Side-chain swaps in a nanobody designed against a PadR family regulator

The site on this target, a PadR family transcriptional regulator from Actinomycetes, posed a problem of mixed chemistry. Acidic, basic and nonpolar side chains lay close together on a largely helical surface, so a binder had to cover the nonpolar parts without burying an unpaired charge. All structures and outcomes described here were computed, and none was tested experimentally.

Target sequence: MDSDRRAQWLRGVLAPCVLALLARRESYGYELARELAAAGLGEIPGGTLYPLLLRLERDHLVESVWREGTTGPARKYYRATTAGRRALRELTADWEVFSRGVASILGKGQA

Starting nanobody sequence: EVQLVESGGGVVQPGGSLRLSCVASRIPVRFKHIAWYRQTPGNQRDWLATIGSRGSTDYADSVKGRFTVSRDNAKNTVYLQMNSLRPEDTALYYCRDVFGGYWGQGTLVTVSS

The predicted pose of the binder on its target:
Amino acid sequence: MDSDRRAQWLRGVLAPCVLALLARRESYGYELARELAAAGLGEIPGGTLYPLLLRLERDHLVESVWREGTTGPARKYYRATTAGRRALRELTADWEVFSRGVASILGKGQA
Amino acid sequence: EVQLVESGGGVVQPGGSLRLSCVASRIPVRFKHIAWYRQTPGNQRDWLATIGSRGSTDYADSVKGRFTVSRDNAKNTVYLQMNSLRPEDTALYYCRDVFGGYWGQGTLVTVSS
């Protein structure tokens, strides 16, 4: 996929994706970037990911804690709050309806 | 352009009530996460309450039981009902489109005798 197209499409859904990863387990920025790339969403720059994490924290959808690393310095871990999990559930339901609509229309354009 | 416009601020005595309104233009609030914040001079904006796209609500401990957030999709409006007001509630109150990143201009609430 063209990286500019991926970035355009991702702009509206990156926050729910990060929130979903953090609702599953706490994580830190480098690990989140790796998981997003492994899911096929491309390399997410730190200049995009860290401001998003700060915004989610400011809006009380995630929270952070410092944890000791087993092989390195302490890291800032993030996790979803109760409010964040609630928001994620609503966003996921909305996305499922929206994405089916898009897929339906795109499928009709196939000969 | 997208605008959020707060209203309903004013001067009220301790123990009194006010209802703030947040009206959106050019975008529906129906599927939005809308949050209320307040700010005193020289301080960061403090989160107070959030209403989710499907009506779930969350509150800061400092206002839980006294403040209620609600939404009227027909009027494209989110409300903050503030009861049992205290002098410490004096602040500039903002609404915010959480995922859109937009702020309103603020409405001033003053609680004094």

Residues were numbered sequentially along each chain, without an antibody numbering scheme. In the starting model, the binder's CDR2 loop met target Glu90 through Ser53, Arg54 and Ser56, while its Arg54 and Asp58 formed salt bridges with target Asp94 and Arg86, respectively. Binder His33 and Phe99 shared target Leu91. Binder Tyr37, Arg96 and Val98 gathered around target Asp59, and binder Trp47 rested on target His60. Each mutant was made from the baseline, meaning the best design so far, and compared with it.

With the CDR1 swap H33F, predicted affinity climbed. Binder His33 had lain against target Ala87 and Leu91, and phenylalanine kept those contacts while extending to Glu90. Binder Arg96 also settled against target Asp59. A wholly nonpolar ring probably suited the alanine and leucine better than a polar imidazole did. This mutant became the baseline.

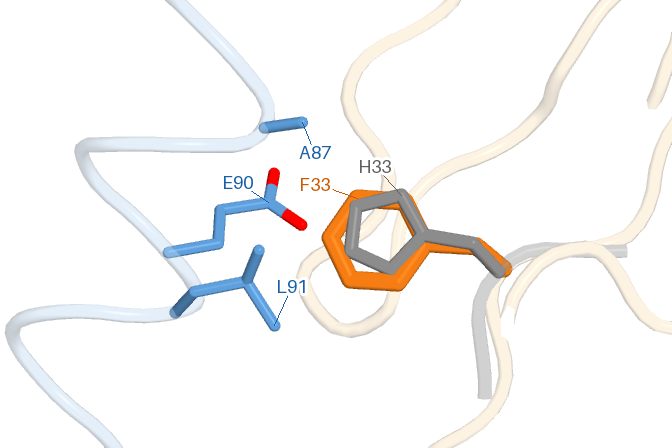
H33F beside target Ala87, Glu90 and Leu91, with the old side chain in gray, the new one in orange and target residues in blue. Only one of the repeated predictions is pictured each time, with dashes for its possible hydrogen bonds; a bond that most other predictions lack is treated as absent in the text.

For S56E, in CDR2, the predicted binding outlook was strongly negative. Binder Ser56 had hydrogen-bonded to target Glu90, and the mutant could not be placed reliably on the target. A carboxylate in place of the hydroxyl would plausibly have repelled Glu90. The swap was discarded.

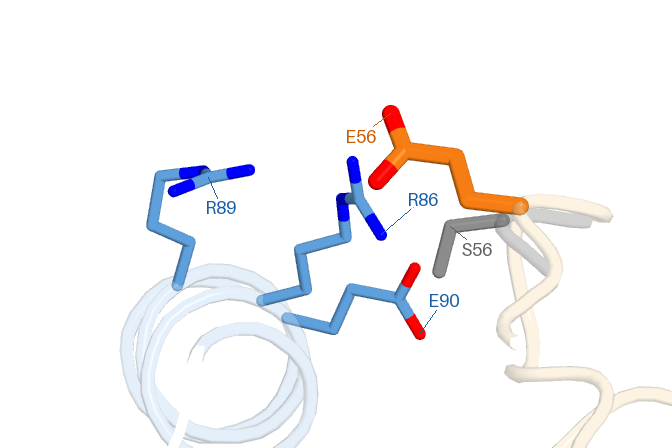
S56E laid onto the earlier design's pose, with target Arg86, Arg89 and Glu90.

The G52E mutant was predicted to bind far less strongly and was also dropped. Binder Gly52 had only grazed target Glu90, and no dependable complex emerged with glutamate there. The swap may have crowded the base of CDR2, brought like charges together, or both.

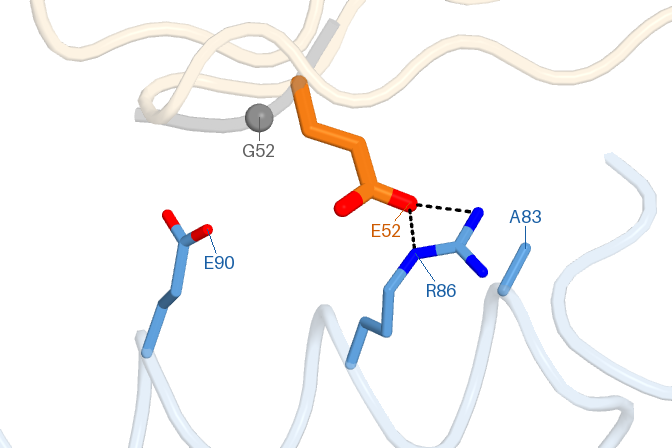
G52E with target Ala83, Arg86 and Glu90.

Against the baseline, R54N was predicted to leave a much poorer binder. Binder Arg54 had rested on target Glu90, hydrogen-bonded to it through the backbone and formed a salt bridge with Asp94. The mutant's position was uncertain, but a short, neutral asparagine could not have supplied the same reach or charge. Arginine was retained.

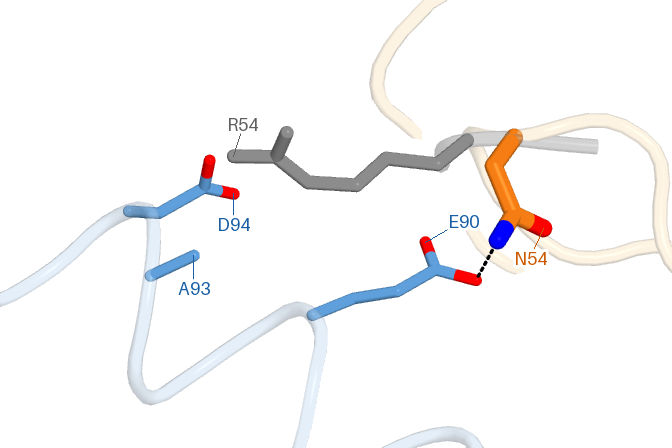
R54N with target Glu90, Ala93 and Asp94.

The predicted effect of S53A and D58G together was much weaker binding. Binder Ser53 had made side-chain and backbone hydrogen bonds to target Glu90, while binder Asp58 had touched target Ala83 and paired with Arg86. The swaps removed both polar side chains, and the model found no convincing arrangement. Their separate effects could not be resolved, and neither was kept.

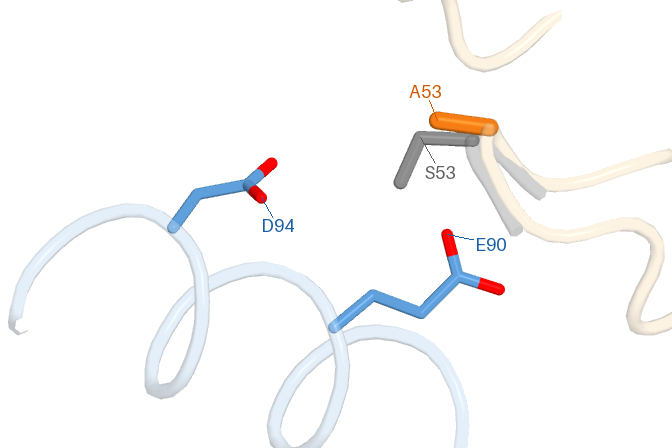
S53A, one swap of the pair, with target Glu90 and Asp94.

When F33Y and S56D were combined, predicted affinity slipped, and the baseline stood. Binder Phe33 had covered target Ala87, Glu90 and Leu91, and binder Ser56 had bonded to Glu90, but the mutant's contacts could not be established. Aspartate may have repeated the charge conflict suspected for S56E, or the tyrosine hydroxyl may have fitted poorly in a largely nonpolar spot.

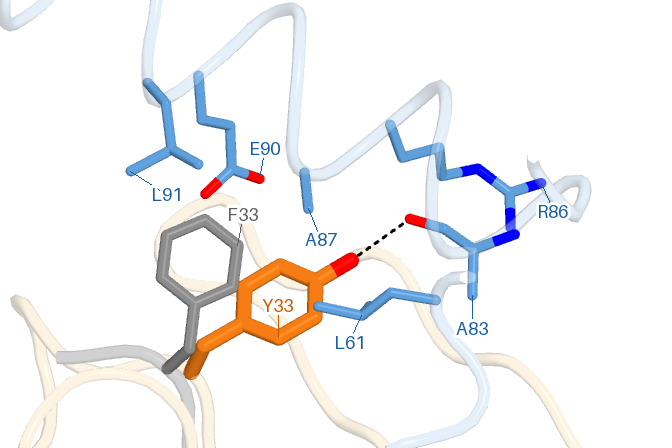
F33Y with target Leu61, Ala83, Arg86, Ala87, Glu90 and Leu91.

The computed outlook for V98N, in CDR3, was sharply unfavorable. Binder Val98 had pressed against target Asp59, and asparagine gave no trustworthy binding geometry. Although an amide can hydrogen-bond to aspartate, the result suggested that valine's branched, nonpolar shape mattered more, either for contact or for holding the loop. Valine stayed.

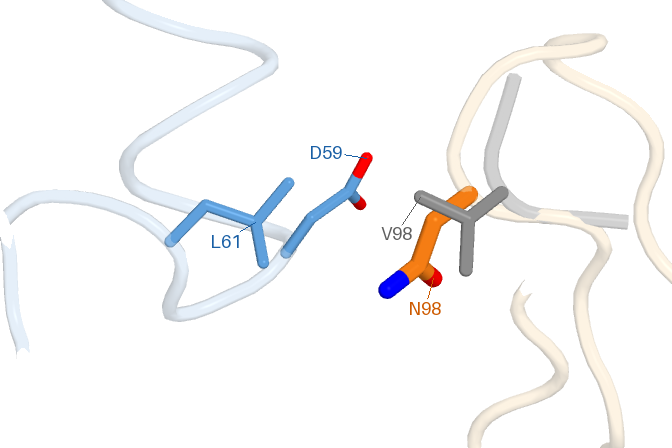
V98N with target Asp59 and Leu61.

The S56F mutant probably bound more strongly, according to the model. In place of the serine's hydrogen bond to target Glu90, binder Phe56 lay across Ala83, Arg86, Ala87 and Glu90 and made a backbone hydrogen bond to Glu90, as did neighboring binder Gly55. Binder Asp58 lost its contact and salt bridge with target Arg86, and binder Phe33 drew away from Glu90. The broader coverage apparently outweighed these losses, perhaps because the small alanines left a shallow surface on which a flat ring could lie. S56F was carried forward.

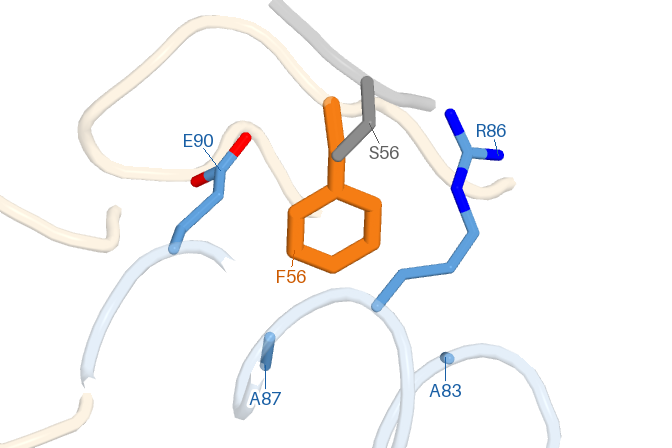
S56F with target Ala83, Arg86, Ala87 and Glu90.

Relative to this new baseline, G55H was predicted to give a better binder. Glycine and histidine at this CDR2 position made the same backbone hydrogen bond to target Glu90, so the contacts did not explain the gain. A less flexible loop was one possible cause. His55 was adopted.

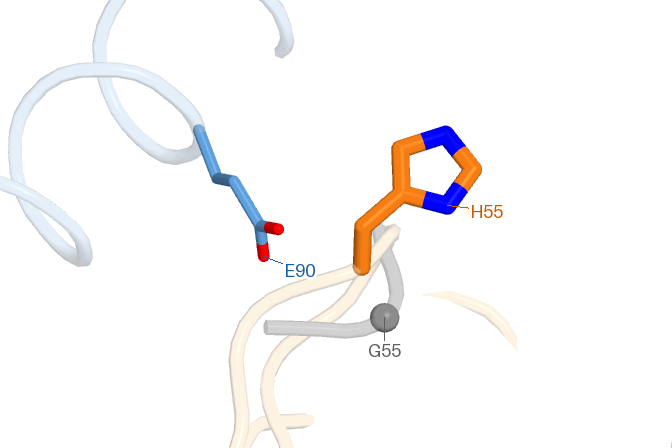
G55H with target Glu90.

The paired reversions F33H and F56S were predicted to make binding much weaker. Binder His33 touched target Ala87 and Glu90 and hydrogen-bonded to the latter, but did not reach Leu91. Binder Ser56 also bonded to Glu90, without the ring's coverage of the helix. Binder Asp58 regained its salt bridge with target Arg86, and binder Tyr37 closed against Asp59. However, binder Ser53 lost a hydrogen bond it had by then formed with target Asp94, Arg54 left target Ala93, and His55 lost its backbone bond to Glu90. The added polar contacts seemed a poor exchange, and both phenylalanines were retained.

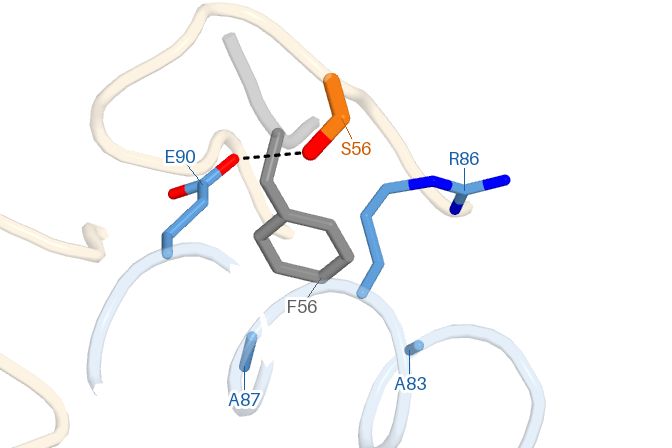
F56S, one of the paired reversions, with target Ala83, Arg86, Ala87 and Glu90.

With D58W, modelled affinity fell. Binder Asp58 had touched only target Ala83, and tryptophan extended to Ala87 as well. Binder Phe56, however, lost contact with both alanines, and binder Thr57 lost its backbone hydrogen bond to target Arg86. The bulky indole appeared to compete with Phe56 for the same surface, and the swap was rejected.

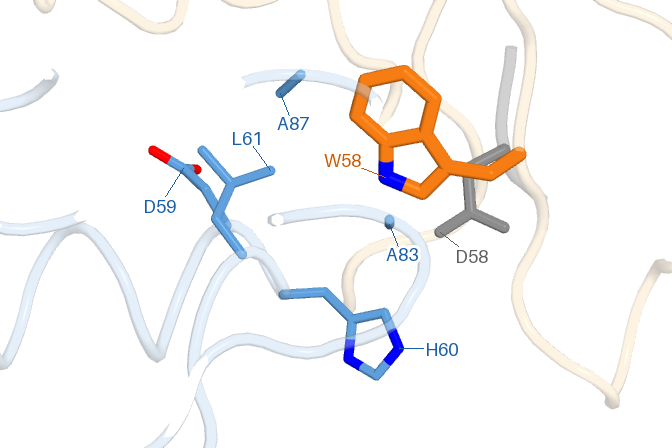
D58W with target Asp59, His60, Leu61, Ala83 and Ala87.

For S53T with G101D, the predicted outlook was positive. Binder Thr53 reproduced the serine's backbone hydrogen bond to target Glu90 and its hydrogen bond to Asp94. In CDR3, Gly101 had made no lasting contact, whereas binder Asp101 lay against target Arg55 and formed a salt bridge with it. The new charge pair was a plausible source of the gain, although this mutant alone could not separate the swaps. Both entered the baseline.

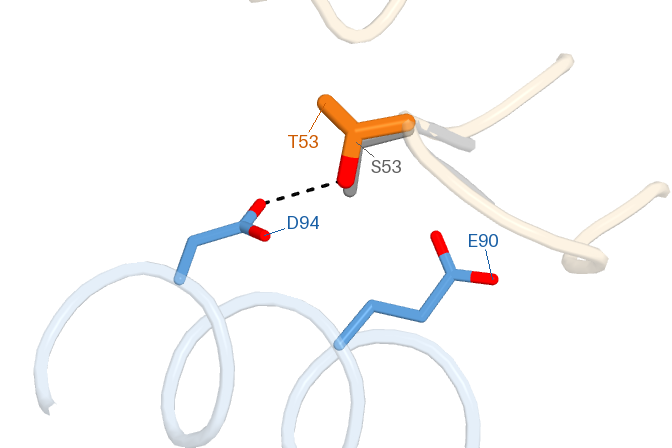
S53T with target Glu90 and Asp94.

The mutant carrying F56R and F99R was expected to bind far less strongly. Binder Phe56 had covered the helix from target Ala83 to Glu90, and binder Phe99 had contacted target Ala15, Leu61 and Leu91. With arginines at both positions, the complex could not be modelled with confidence. Charged groups probably suited these largely nonpolar surfaces poorly, and Arg56 may also have been repelled by target Arg86. Neither swap could be singled out, and both were dropped.

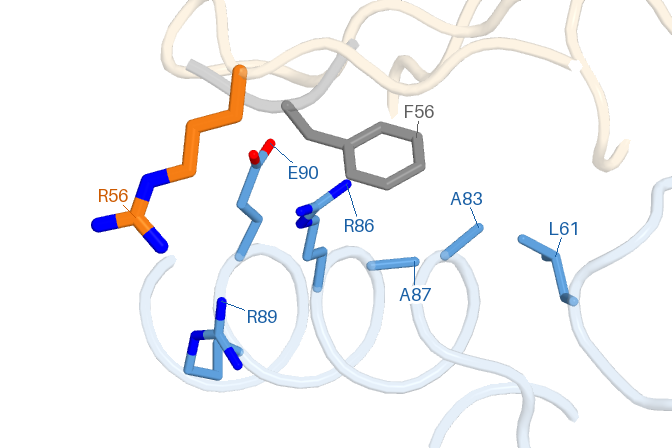
F56R with target Leu61, Ala83, Arg86, Ala87, Arg89 and Glu90.

Compared with the baseline, F56Y with F99I was predicted to produce a poorer binder. Binder Tyr56 preserved the contacts of phenylalanine, whereas binder Ile99 held only target Leu91 and gave up Ala15 and Leu61. This pointed to the shorter reach of isoleucine, although a cost from the tyrosine hydroxyl could not be excluded. The baseline was unchanged.

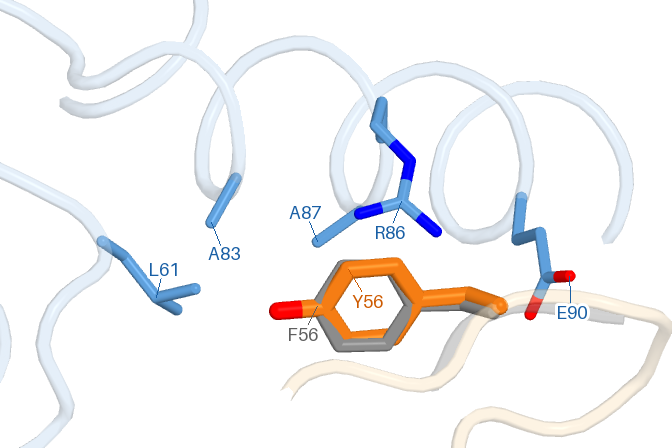
F56Y with target Leu61, Ala83, Arg86, Ala87 and Glu90.

The predicted consequence of F33K was a large loss of binding. Binder Phe33 had rested on target Ala87, Glu90 and Leu91, and the lysine mutant had no well-defined placement. Lysine might have paired with Glu90, but it offered no ring and would have brought a charge next to Leu91. Together with the histidine results, this suggested that the position favored nonpolar bulk. Phe33 remained.

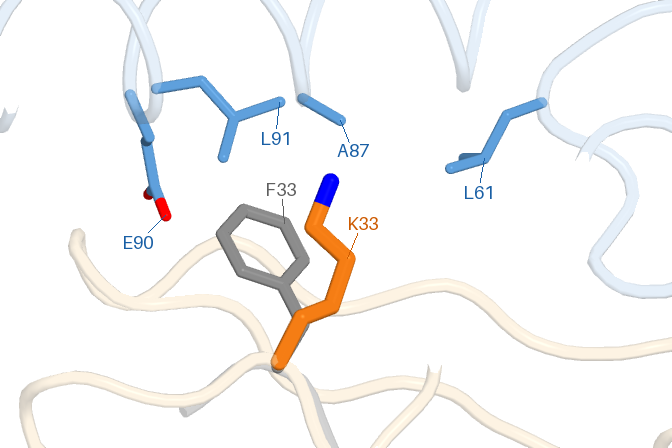
F33K laid onto the earlier design's pose, with target Leu61, Ala87, Glu90 and Leu91.

Where the reversion T53S was made, predicted affinity was essentially preserved. Either residue at binder position 53 made the backbone hydrogen bond to target Glu90 and the hydrogen bond to Asp94. The threonine methyl group thus seemed to add little, which implied that G101D accounted for most of the earlier joint gain. The baseline kept Thr53.

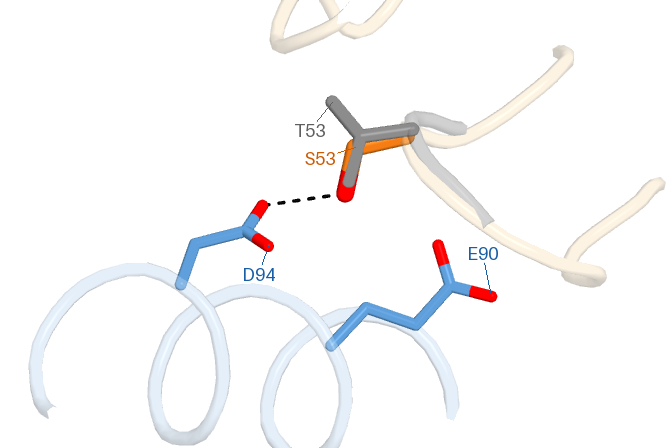
T53S with target Glu90 and Asp94.

For F56S alone, the computed outlook was strongly negative. Binder Ser56 touched target Arg86 and hydrogen-bonded to Glu90, but no longer covered Ala83 or Ala87. Binder Thr53 switched its side-chain bond from target Asp94 to Glu90, while binder Arg54 and Tyr37 lost contact with target Ala93 and Arg58, respectively. The ring therefore appeared both to cover the helix and to help position the rest of the interface, and it was kept.

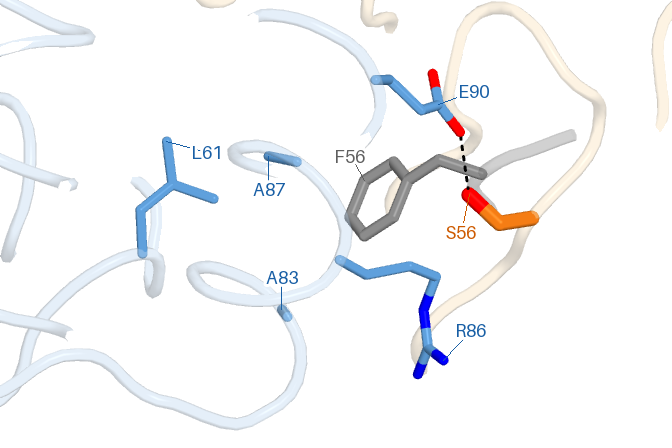
F56S with target Leu61, Ala83, Arg86, Ala87 and Glu90.

The F56L mutant was predicted to bind less strongly and was not adopted. Binder Leu56 retained target Arg86, Ala87 and the backbone hydrogen bond to Glu90, but no longer lay against Ala83 or Glu90. The penalty was smaller than for serine, consistent with a nonpolar side chain doing part of the work and a broad ring doing more.

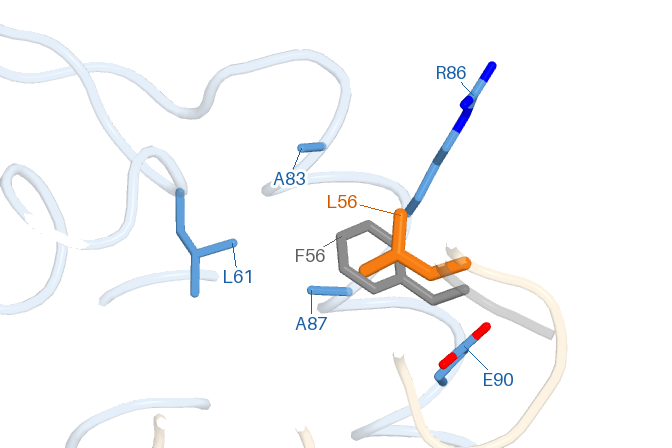
F56L with target Leu61, Ala83, Arg86, Ala87 and Glu90.

Against the baseline, D58A left predicted binding about the same. Binder Asp58 had rested on target Ala83, which alanine only brushed. The salt bridge to target Arg86 had already disappeared with S56F, so the carboxylate probably had little left to contribute. Asp58 stayed in place.

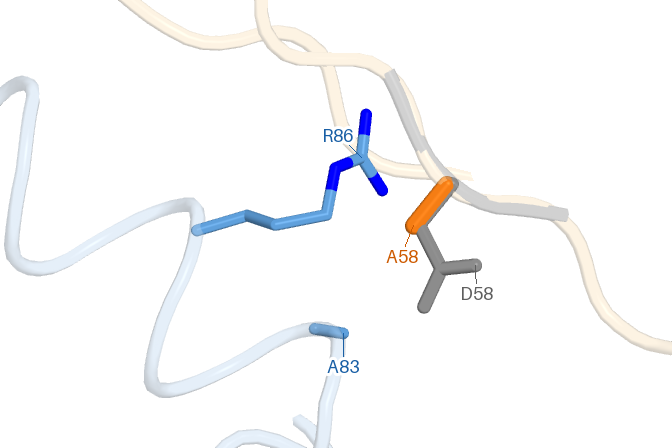
D58A with target Ala83 and Arg86.

The best design overall carried H33F, S53T, G55H, S56F and G101D. It was predicted to bind far better than the starting nanobody, although its interface was modelled with only moderate confidence.

Final nanobody sequence: EVQLVESGGGVVQPGGSLRLSCVASRIPVRFKFIAWYRQTPGNQRDWLATIGTRHFTDYADSVKGRFTVSRDNAKNTVYLQMNSLRPEDTALYYCRDVFGDYWGQGTLVTVSS

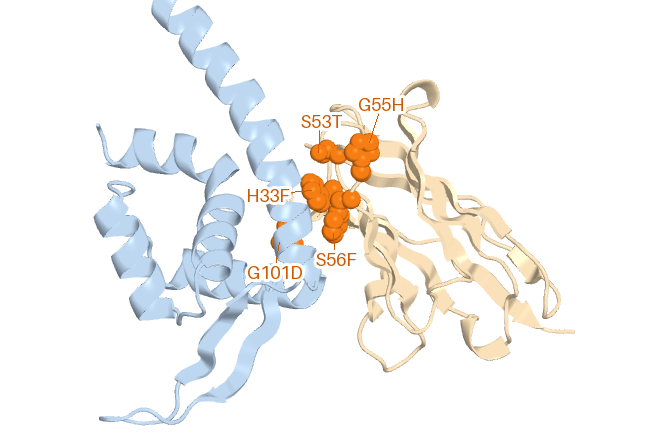
The final complex, with the target in pale blue, the binder in pale orange and the side chains that differ from the start as orange spheres.

For this target, the predictions favored aromatic coverage of nonpolar surface, flanked by matched charges. Phenylalanine was preferred at binder position 33, over target Ala87 and Leu91, and at position 56, along the helix from Ala83 to Glu90. Less directly, they supported Phe99 against target Ala15, Leu61 and Leu91. They also favored binder Arg54 opposite target Asp94, Val98 against target Asp59 and, by inference, Asp101 opposite target Arg55. In CDR2, whose backbone bonded to target Glu90, the preferred residues were glycine at 52, serine or threonine at 53 and, for unclear reasons, histidine at 55. Position 58 accepted aspartate or alanine once Phe56 was present. The predictions argued against acidic side chains at binder positions 52 and 56 near target Glu90, against asparagine at 54 or 98, against trading the phenylalanines for charged or smaller residues, and against bulk at 58 that displaced Phe56.